Engineer: The target is a DUF6455 domain-containing protein from Breoghania, with this sequence: MGILKHAGDHMQMMGEMMRQTDIDVSKAGGPSGDAFLRGSIVRCLFCKHGDECRSWLAEGHEHSEPPAFCRNAGRFESFREAL

The starting binder is a nanobody: QVQLQESGGGLVQAGDSLRLSCAASGRSFFIIAMGWFRQAPGKEREFVAASALNTRYADSVKGRFTISRNNAKNTVYLQMNSLKPEDTAVYYCVAEVVSLDGRFSPFRIESYWGQGTQVTVSS

Co-folded model of the target and the binder:
């Protein structure tokens, strides 16, 4: 029984976005990794670009940069570069 | 694993107020929502209030109950004003959580429930 509708759908899209754009969540360790994940989850959970995100992911953008509409685009790019 | 502990239940008179608290403890999971359900004797468990980005209330408690949340303490509160005998129930805290152990696969949403706290409102 859940109290948030659509939360699962948005988390699935976040996971797929990270997979296609090569953001390896297993490398988000320590306090900075925790902050990265928490901020990313909040931005995606309440994002209003769900339909656009779903369409973009369905096109299959393996190994690409996150799209400009994504509220996590800059955060994901910074995370990857810091590794 | 998240453990939820409710407190603040009791016996009160109609018209009185009561404040419930629920604290979450356990491993580092991201709690995306906390809320309250209640179950009166012989009835099904029903939604009362939830706190996430926005707050939601069952119609039967709007204007009388207020949910609030302290994310730093992983604690949710339910202020119950103008209590009525029909508010008598066991009140359950619930938390929806995202696992932080995910990889490239989709993250999973899990729900955890407290053991309940009795609220009894006499006329």
């Amino acid at each position: 029984m859940g109290i948030l509708k659509h939360a699962g759908d948005h988390m699935q899209m976040m996971g797929e976005m990270m997979r296609q754009t090569d953001i390896d969540v297993s490398k988000a360790g320590g306090p900075s990794g925790d902050a990265f994940l928490r901020g990313s989850i909040v931005r995606c959970l309440f994002c209003k670009h769900g339909d656009e995100c779903r369409s973009w992911l369905a096109e299959g953008h393996e190994h690409s940069e996150p799209p400009a509409f994504c509220r996590n685009a800059g955060r994901f790019e910074s995370f990857r570069e810091a590794l | 694993q998240v453990q939820l502990q409710e407190s603040g239940g009791g016996l009160v008179q109609a018209g009185d107020s009561l404040r419930l608290s629920c604290a979450a403890s356990g491993r580092s999971f991201f709690i995306i929502a906390m809320g309250w359900f209640r179950q009166a004797p012989g009835k099904e468990r029903e939604f009362v209030a939830a706190s996430a980005l926005n707050t939601r209330y069952a119609d039967s408690v709007k204007g009388r109950f207020t949910i609030s949340r302290n994310n730093a303490k992983n604690t949710v509160y339910l202020q119950m004003n103008s209590l009525k005998p029909e508010d008598t129930a066991v009140y359950y805290c619930v938390a929806e959580v995202v696992s932080l152990d995910g990889r490239f696969s989709p993250f999973r949403i899990e729900s955890y429930w407290g053991q309940g706290t009795q609220v009894t409102v006499s006329s």

How does it sit on the target?

Analyst: All the structures and outcomes here are computed, and none is measured. Numbering runs sequentially along each chain, without an antibody scheme.

The target's N-terminal loop meets binder A33, F37, A50, R56, V94 and E96, with E96 hydrogen bonding to the backbone of target I3 and L4. Binder F30 and I32 in CDR1 and L53 in CDR2 lie along the target helix spanning R38 to F46. In CDR3, V98, F107 and I109 gather around target M11, while F104 reaches target R19, I23 and D24.

Engineer: With that as the working design, what does V98L in CDR3 do?

Analyst: Predicted binding is reduced. Valine sits against target M11 and I41, and the leucine mutant cannot be placed reliably. That space may be too tight for an extra carbon.

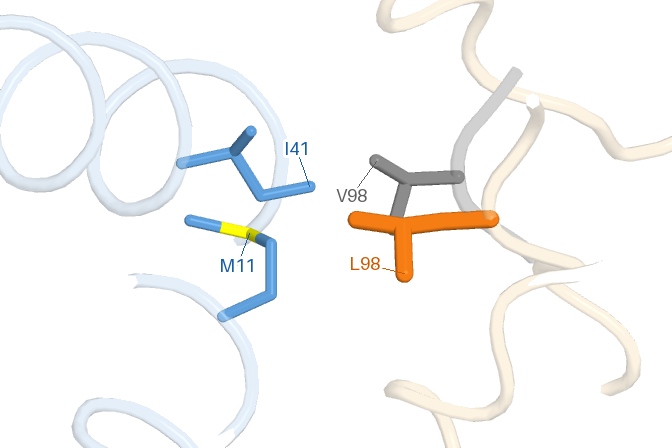
V98L beside target M11 and I41, with the old side chain gray, the new one orange and target residues blue. Only one of the repeated predictions is pictured each time, with dashes for its possible hydrogen bonds; some don't hold up in repeat predictions, and the text doesn't count them.

Engineer: What about F104L and I109T, both in CDR3?

Analyst: Predicted binding is essentially unchanged, so neither is kept. Leucine gives up the phenylalanine's contacts, and threonine retains target M11 but loses A7. The binder shifts, loosening around the target's N-terminus while its P106 meets target V25, which may compensate.

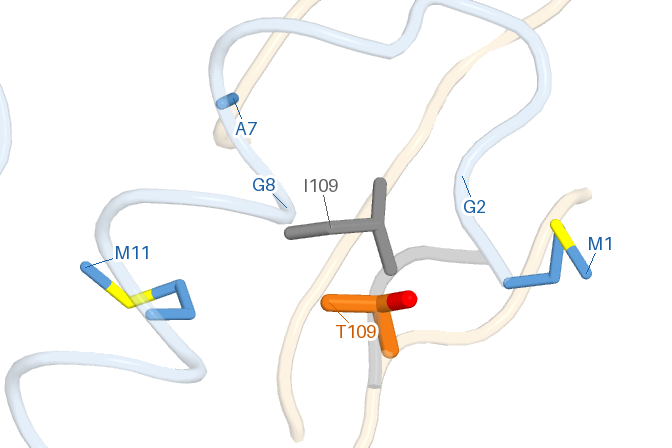
I109T with target A7, G8 and M11.

Engineer: And I32M in CDR1, with E96M and F104Y?

Analyst: This mutant is predicted to bind worse. No dependable pose emerges. I32 had touched target L4 and L45, and methionine at 96 cannot reproduce glutamate's hydrogen bonds, but any of the replacements could be responsible.

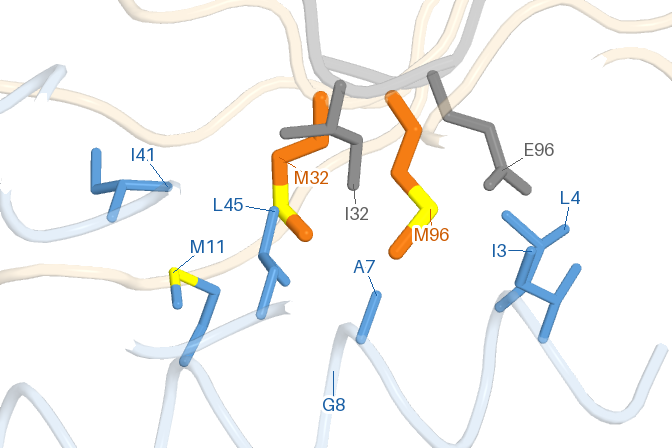
I32M and E96M with target I3, L4, M11 and L45.

Engineer: How do L100T, R103Y and F104D fare in CDR3?

Analyst: The modelled interface deteriorates. Binder L100 and R103 only grazed the target, whereas F104 lay against it. The mutant's placement is uncertain, so contacts cannot identify the cause.

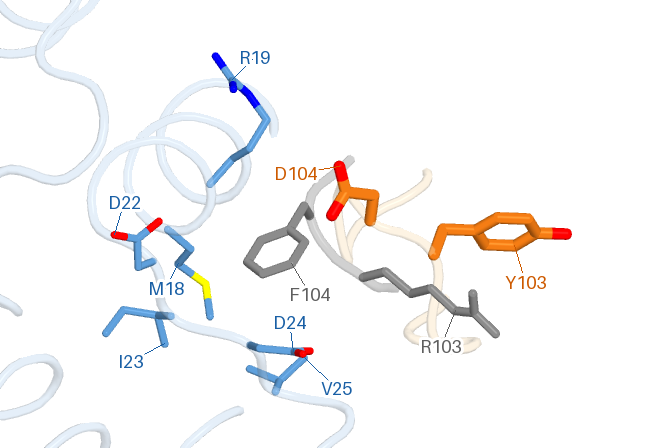
F104D and R103Y with target R19, I23, D24 and V25.

Engineer: Suppose the same loop takes G102S, R103G and S105G.

Analyst: Predicted binding is reduced. The original residues just brushed target V25 or G15, yet the mutant finds no convincing pose. Moving glycines around may change the shapes CDR3 prefers.

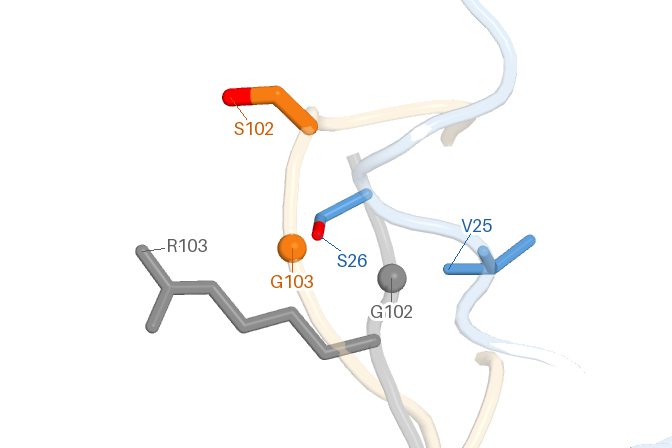
R103G and G102S laid onto the earlier design's pose, near target V25 and S26.

Engineer: What happens with L100W, F104E and I109Y?

Analyst: Predicted binding stays about the same, and so the working design stands. Tryptophan lies against target D34, L37 and R38 and hydrogen bonds to D34, while binder F29 and P106 also gain contacts. However, glutamate at 104 has no lasting partner, and tyrosine at 109 trades target A7 and M11 for G8. Gains and losses may cancel.

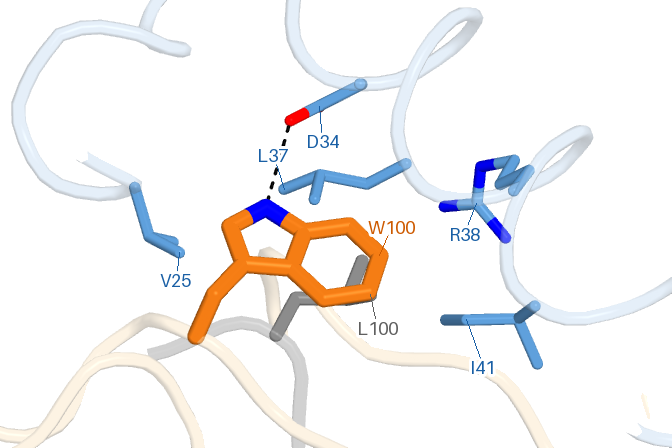
L100W with target D34, L37 and R38.

Engineer: And E96D alone?

Analyst: The modelled interface improves, and D96 enters the working design. Aspartate keeps the contacts with target G2 and I3 and the hydrogen bonds to the I3 and L4 backbone. Elsewhere, binder R103 gains a salt bridge with target D34, a hydrogen bond to the A28 backbone and contact with L37, although binder F37 and R56 let go of target M1 and I3. A carboxylate suits exposed backbone NH groups, and the shorter one may let CDR3 settle more favorably.

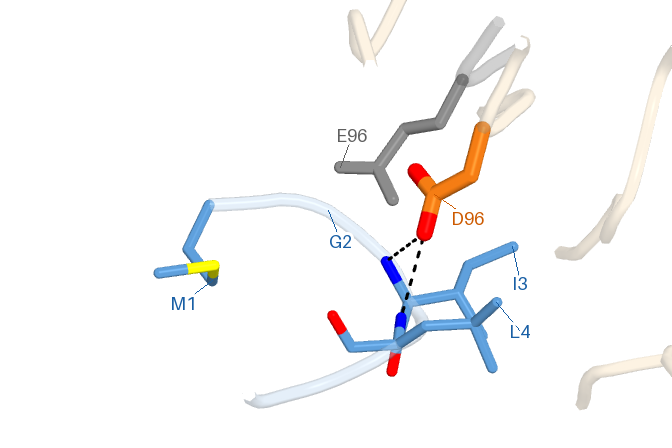
E96D with target M1, G2, I3 and L4.

Engineer: From there, what about D96V, F104Y and E110Y, all in CDR3?

Analyst: The mutant is predicted to bind worse. Valine touches target L4 but loses the hydrogen bonds, and the pose shifts, drawing binder I32 and A33 off the target's N-terminal loop. Position 104 loses its current contact, target S26, and 110 has no stable partner before or after. The missing carboxylate is a plausible cause, though not an isolated one.

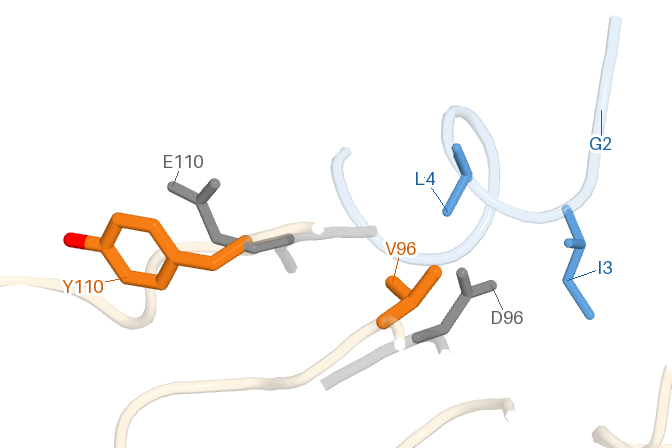
D96V and E110Y with target G2, I3 and L4.

Engineer: What do F30I and G35P in CDR1 do alongside S111D in CDR3?

Analyst: Predicted binding is greatly reduced. F30 had covered target R38, I41 and V42, G35 lay close to target I3, and S111 hydrogen bonded to the target's G2 backbone. The mutant has no reliable pose. Proline might distort its strand, or aspartate might repel binder D96.

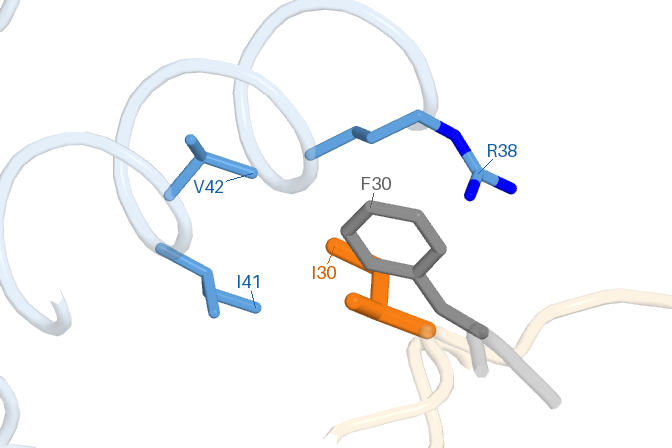
F30I with target R38, I41 and V42.

Engineer: How about I32V in CDR1 and L53D in CDR2?

Analyst: The modelled interface improves greatly, and both are carried forward. The contacts do not explain it: valine keeps target L45 but loses L4, aspartate touches target F46 as leucine did, and binder I109 loses target M11. Aspartate may suit a partly exposed edge, but neither replacement can take sole credit.

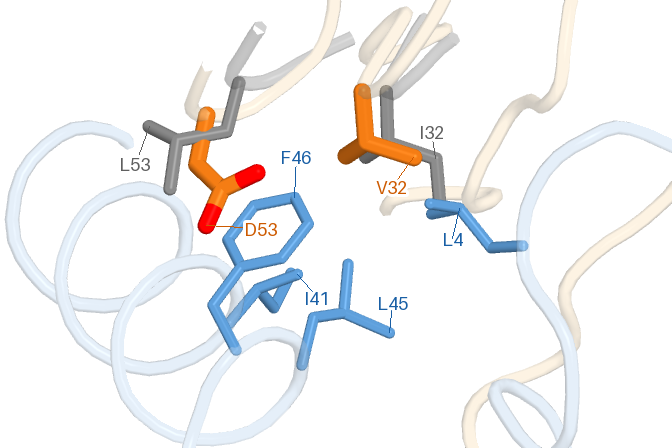
I32V and L53D with target L4, L45 and F46.

Engineer: What follows from D53G, L100N and F107Y?

Analyst: This mutant is predicted to bind far worse. It cannot be placed with confidence. In the working design, D53 meets target F46, L100 meets R38, and F107 occupies a hydrophobic patch of target M11, M14, M18, L37 and I41. Burying a tyrosine hydroxyl there could be costly, although the other replacements may also contribute.

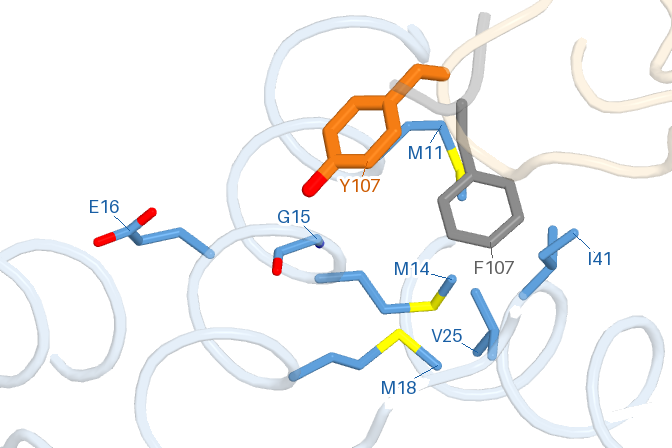
F107Y with target M11, M14, M18 and I41.

Engineer: What if D53L and D96E restore those starting residues, together with F104Y?

Analyst: The modelled interface deteriorates sharply. Positions 53 and 96 keep their partners, and 104 has none with either ring. Binder F30 loses target V42, and R103 loses its hydrogen bond to target A28. Binder F37, F107 and I109 regain earlier contacts, which evidently do not make up the difference.

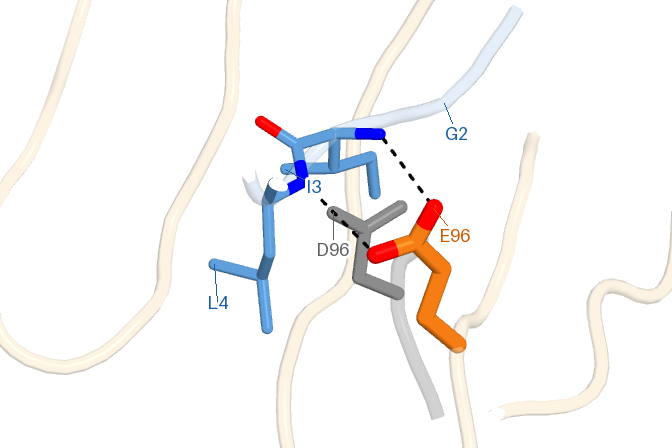
D96E with target G2, I3 and L4.

Engineer: And G35A, D53N and R103K?

Analyst: Predicted binding is much reduced. Alanine now touches target I3 and asparagine retains F46, but binder A50 and A52 lose those same partners. Lysine keeps none of arginine's interactions with target A28, D34 and L37. Positive charge alone may not substitute for arginine's broad hydrogen-bonding group, though removing the charge at 53 could matter too.

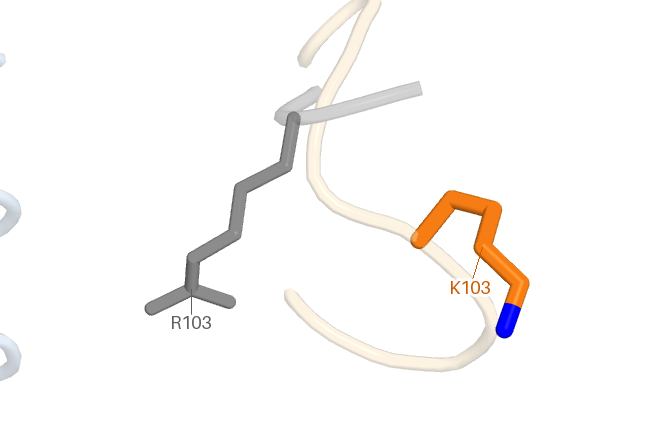
R103K, with the old binder laid onto the new pose and no target residue close enough to draw.

Engineer: What does F104Y do by itself?

Analyst: It is predicted to bind far worse. Neither ring holds a steady target contact, and elsewhere binder V32 gains target L4 while A50 loses target I3. Those small changes leave the result unexplained. It does suggest that F104Y may have contributed in the earlier mutants carrying it.

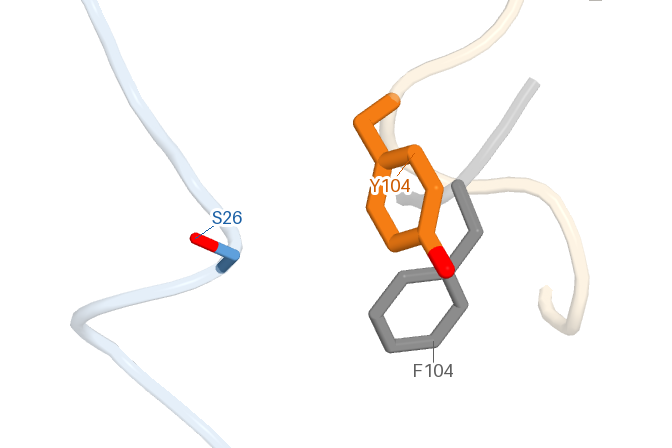
F104Y near target S26.

Engineer: How does A50K in CDR2 fare with G102L and F107Y?

Analyst: The modelled interface deteriorates severely. Tyrosine at 107 touches only target M11 and G15, while leucine at 102 takes over M18, L37 and I41. Lysine loses alanine's contact with target I3 and merely skims L4. As the pose shifts, binder A33 and V94 also leave I3, suggesting that a long, charged side chain fits poorly around it.

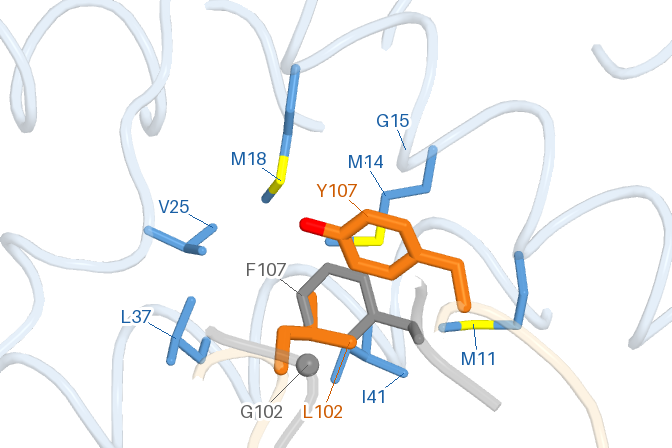
F107Y and G102L with target M11, G15, M18, L37 and I41.

Engineer: What about the single replacement D53Y?

Analyst: Predicted binding is greatly reduced. Aspartate sat against target F46, and although tyrosine might seem a natural partner for that ring, no trustworthy pose results. The site probably prefers a small side chain, a negative charge, or both.

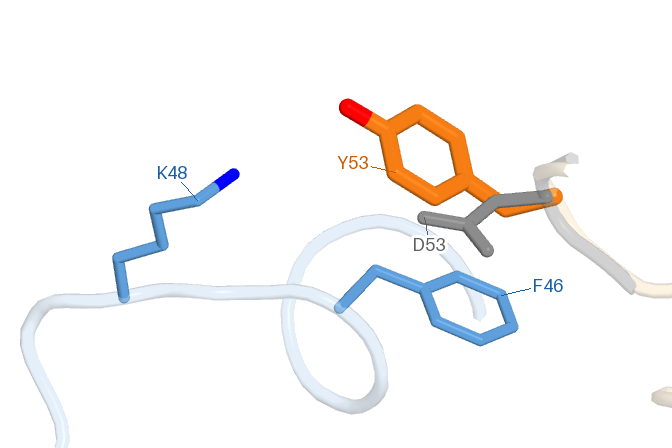
D53Y laid onto the earlier design's pose, with target F46 and K48.

Engineer: And F30M with V98L?

Analyst: The pair is predicted to bind far worse. Both original residues touched target I41, with F30 also covering R38 and V42, and the mutant has no settled placement. This fits the earlier suggestion of crowding at 98, while methionine's share is unknown.

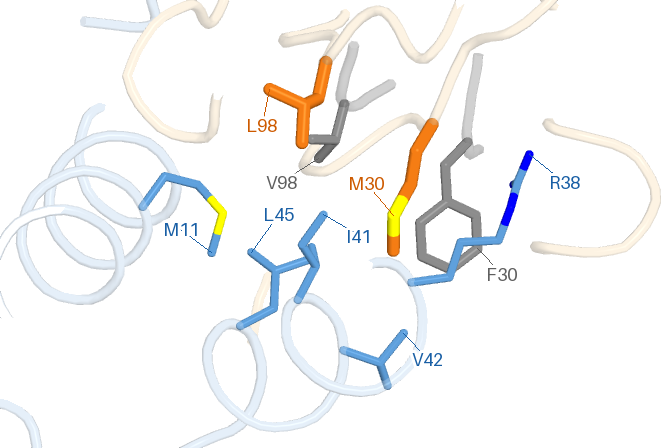
F30M and V98L with target M11, R38, I41 and V42.

Engineer: What comes of V32I, D53G and D96I?

Analyst: Predicted binding is sharply reduced. V32 had touched target L45, D53 met F46, and D96 held the I3 and L4 backbone. The new pose is uncertain, but an isoleucine side chain cannot accept those hydrogen bonds, and glycine offers F46 no side chain.

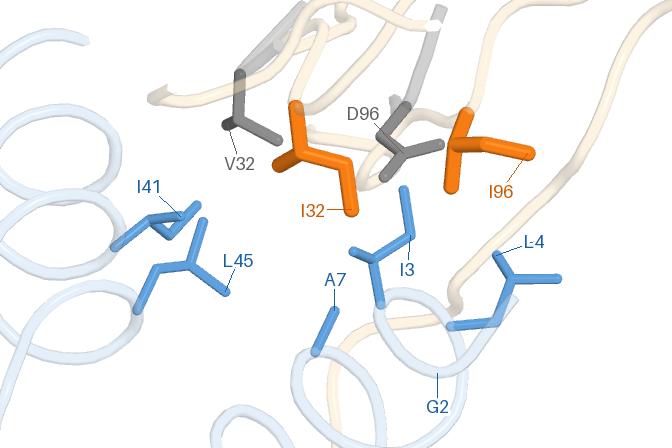
D96I and V32I with target G2, I3, L4 and L45.

Engineer: How about F29I and F30L in CDR1, with G102R?

Analyst: The modelled interface improves, and all three join the working design. Where glycine only grazed target V25, arginine lies against S26 and L37, hydrogen bonds to the A28 backbone and forms a salt bridge with D34. Binder R103 gives up its own bond to A28. The backbone of I29 hydrogen bonds to target R38, which F29 only brushed, and L30 keeps R38 and I41 but loses V42.

Elsewhere, binder V32, P106 and I109 gain target L4, Q12 and L45 respectively, while F107 leaves target M11 and M14. Arginine's new interactions are an appealing explanation, but its effect is not separated from the CDR1 replacements.

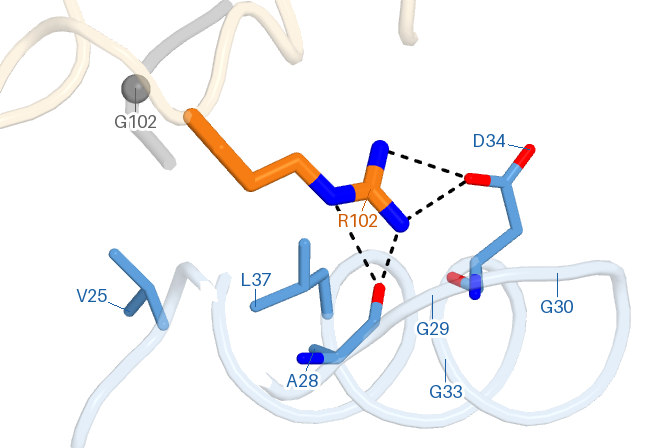
G102R with target V25, A28, D34 and L37.

Engineer: Which design is best overall?

Analyst: The one carrying F29I, F30L, I32V, L53D, E96D and G102R. It is predicted to bind far better than the start, with a confidently modelled interface. Its sequence is: QVQLQESGGGLVQAGDSLRLSCAASGRSILIVAMGWFRQAPGKEREFVAASADNTRYADSVKGRFTISRNNAKNTVYLQMNSLKPEDTAVYYCVADVVSLDRRFSPFRIESYWGQGTQVTVSS

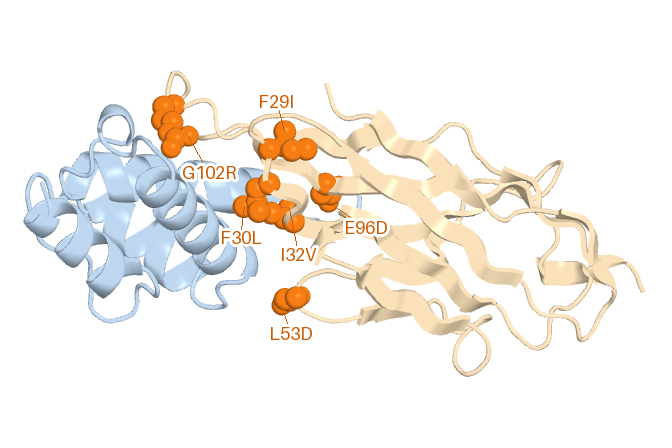
The whole final complex, with the target pale blue, the binder pale orange and side chains that differ from the start as orange spheres.

Engineer: So what does this target want from a binder?

Analyst: At the target's N-terminal loop, the predictions favor a short carboxylate, binder D96, for the backbone of I3 and L4. Small nonpolar binder residues, A33, A50 and V94, surround target I3, and S111 bonds to the target's G2 backbone.

Along the target's helices, they favor hydrophobic side chains of fitting size at binder L30, V32, V98, F107 and I109, with aspartate at 53 beside target F46. They also favor a CDR3 arginine, at 102 in the best design, that reaches both target D34 and the A28 backbone.

The clearest replacements to avoid are V98L, D53Y and F104Y, each predicted to reduce binding on its own. Nonpolar residues at 96, tyrosine at 107 and lysine at 50 or 103 also look unfavorable, though that evidence comes only from combined replacements.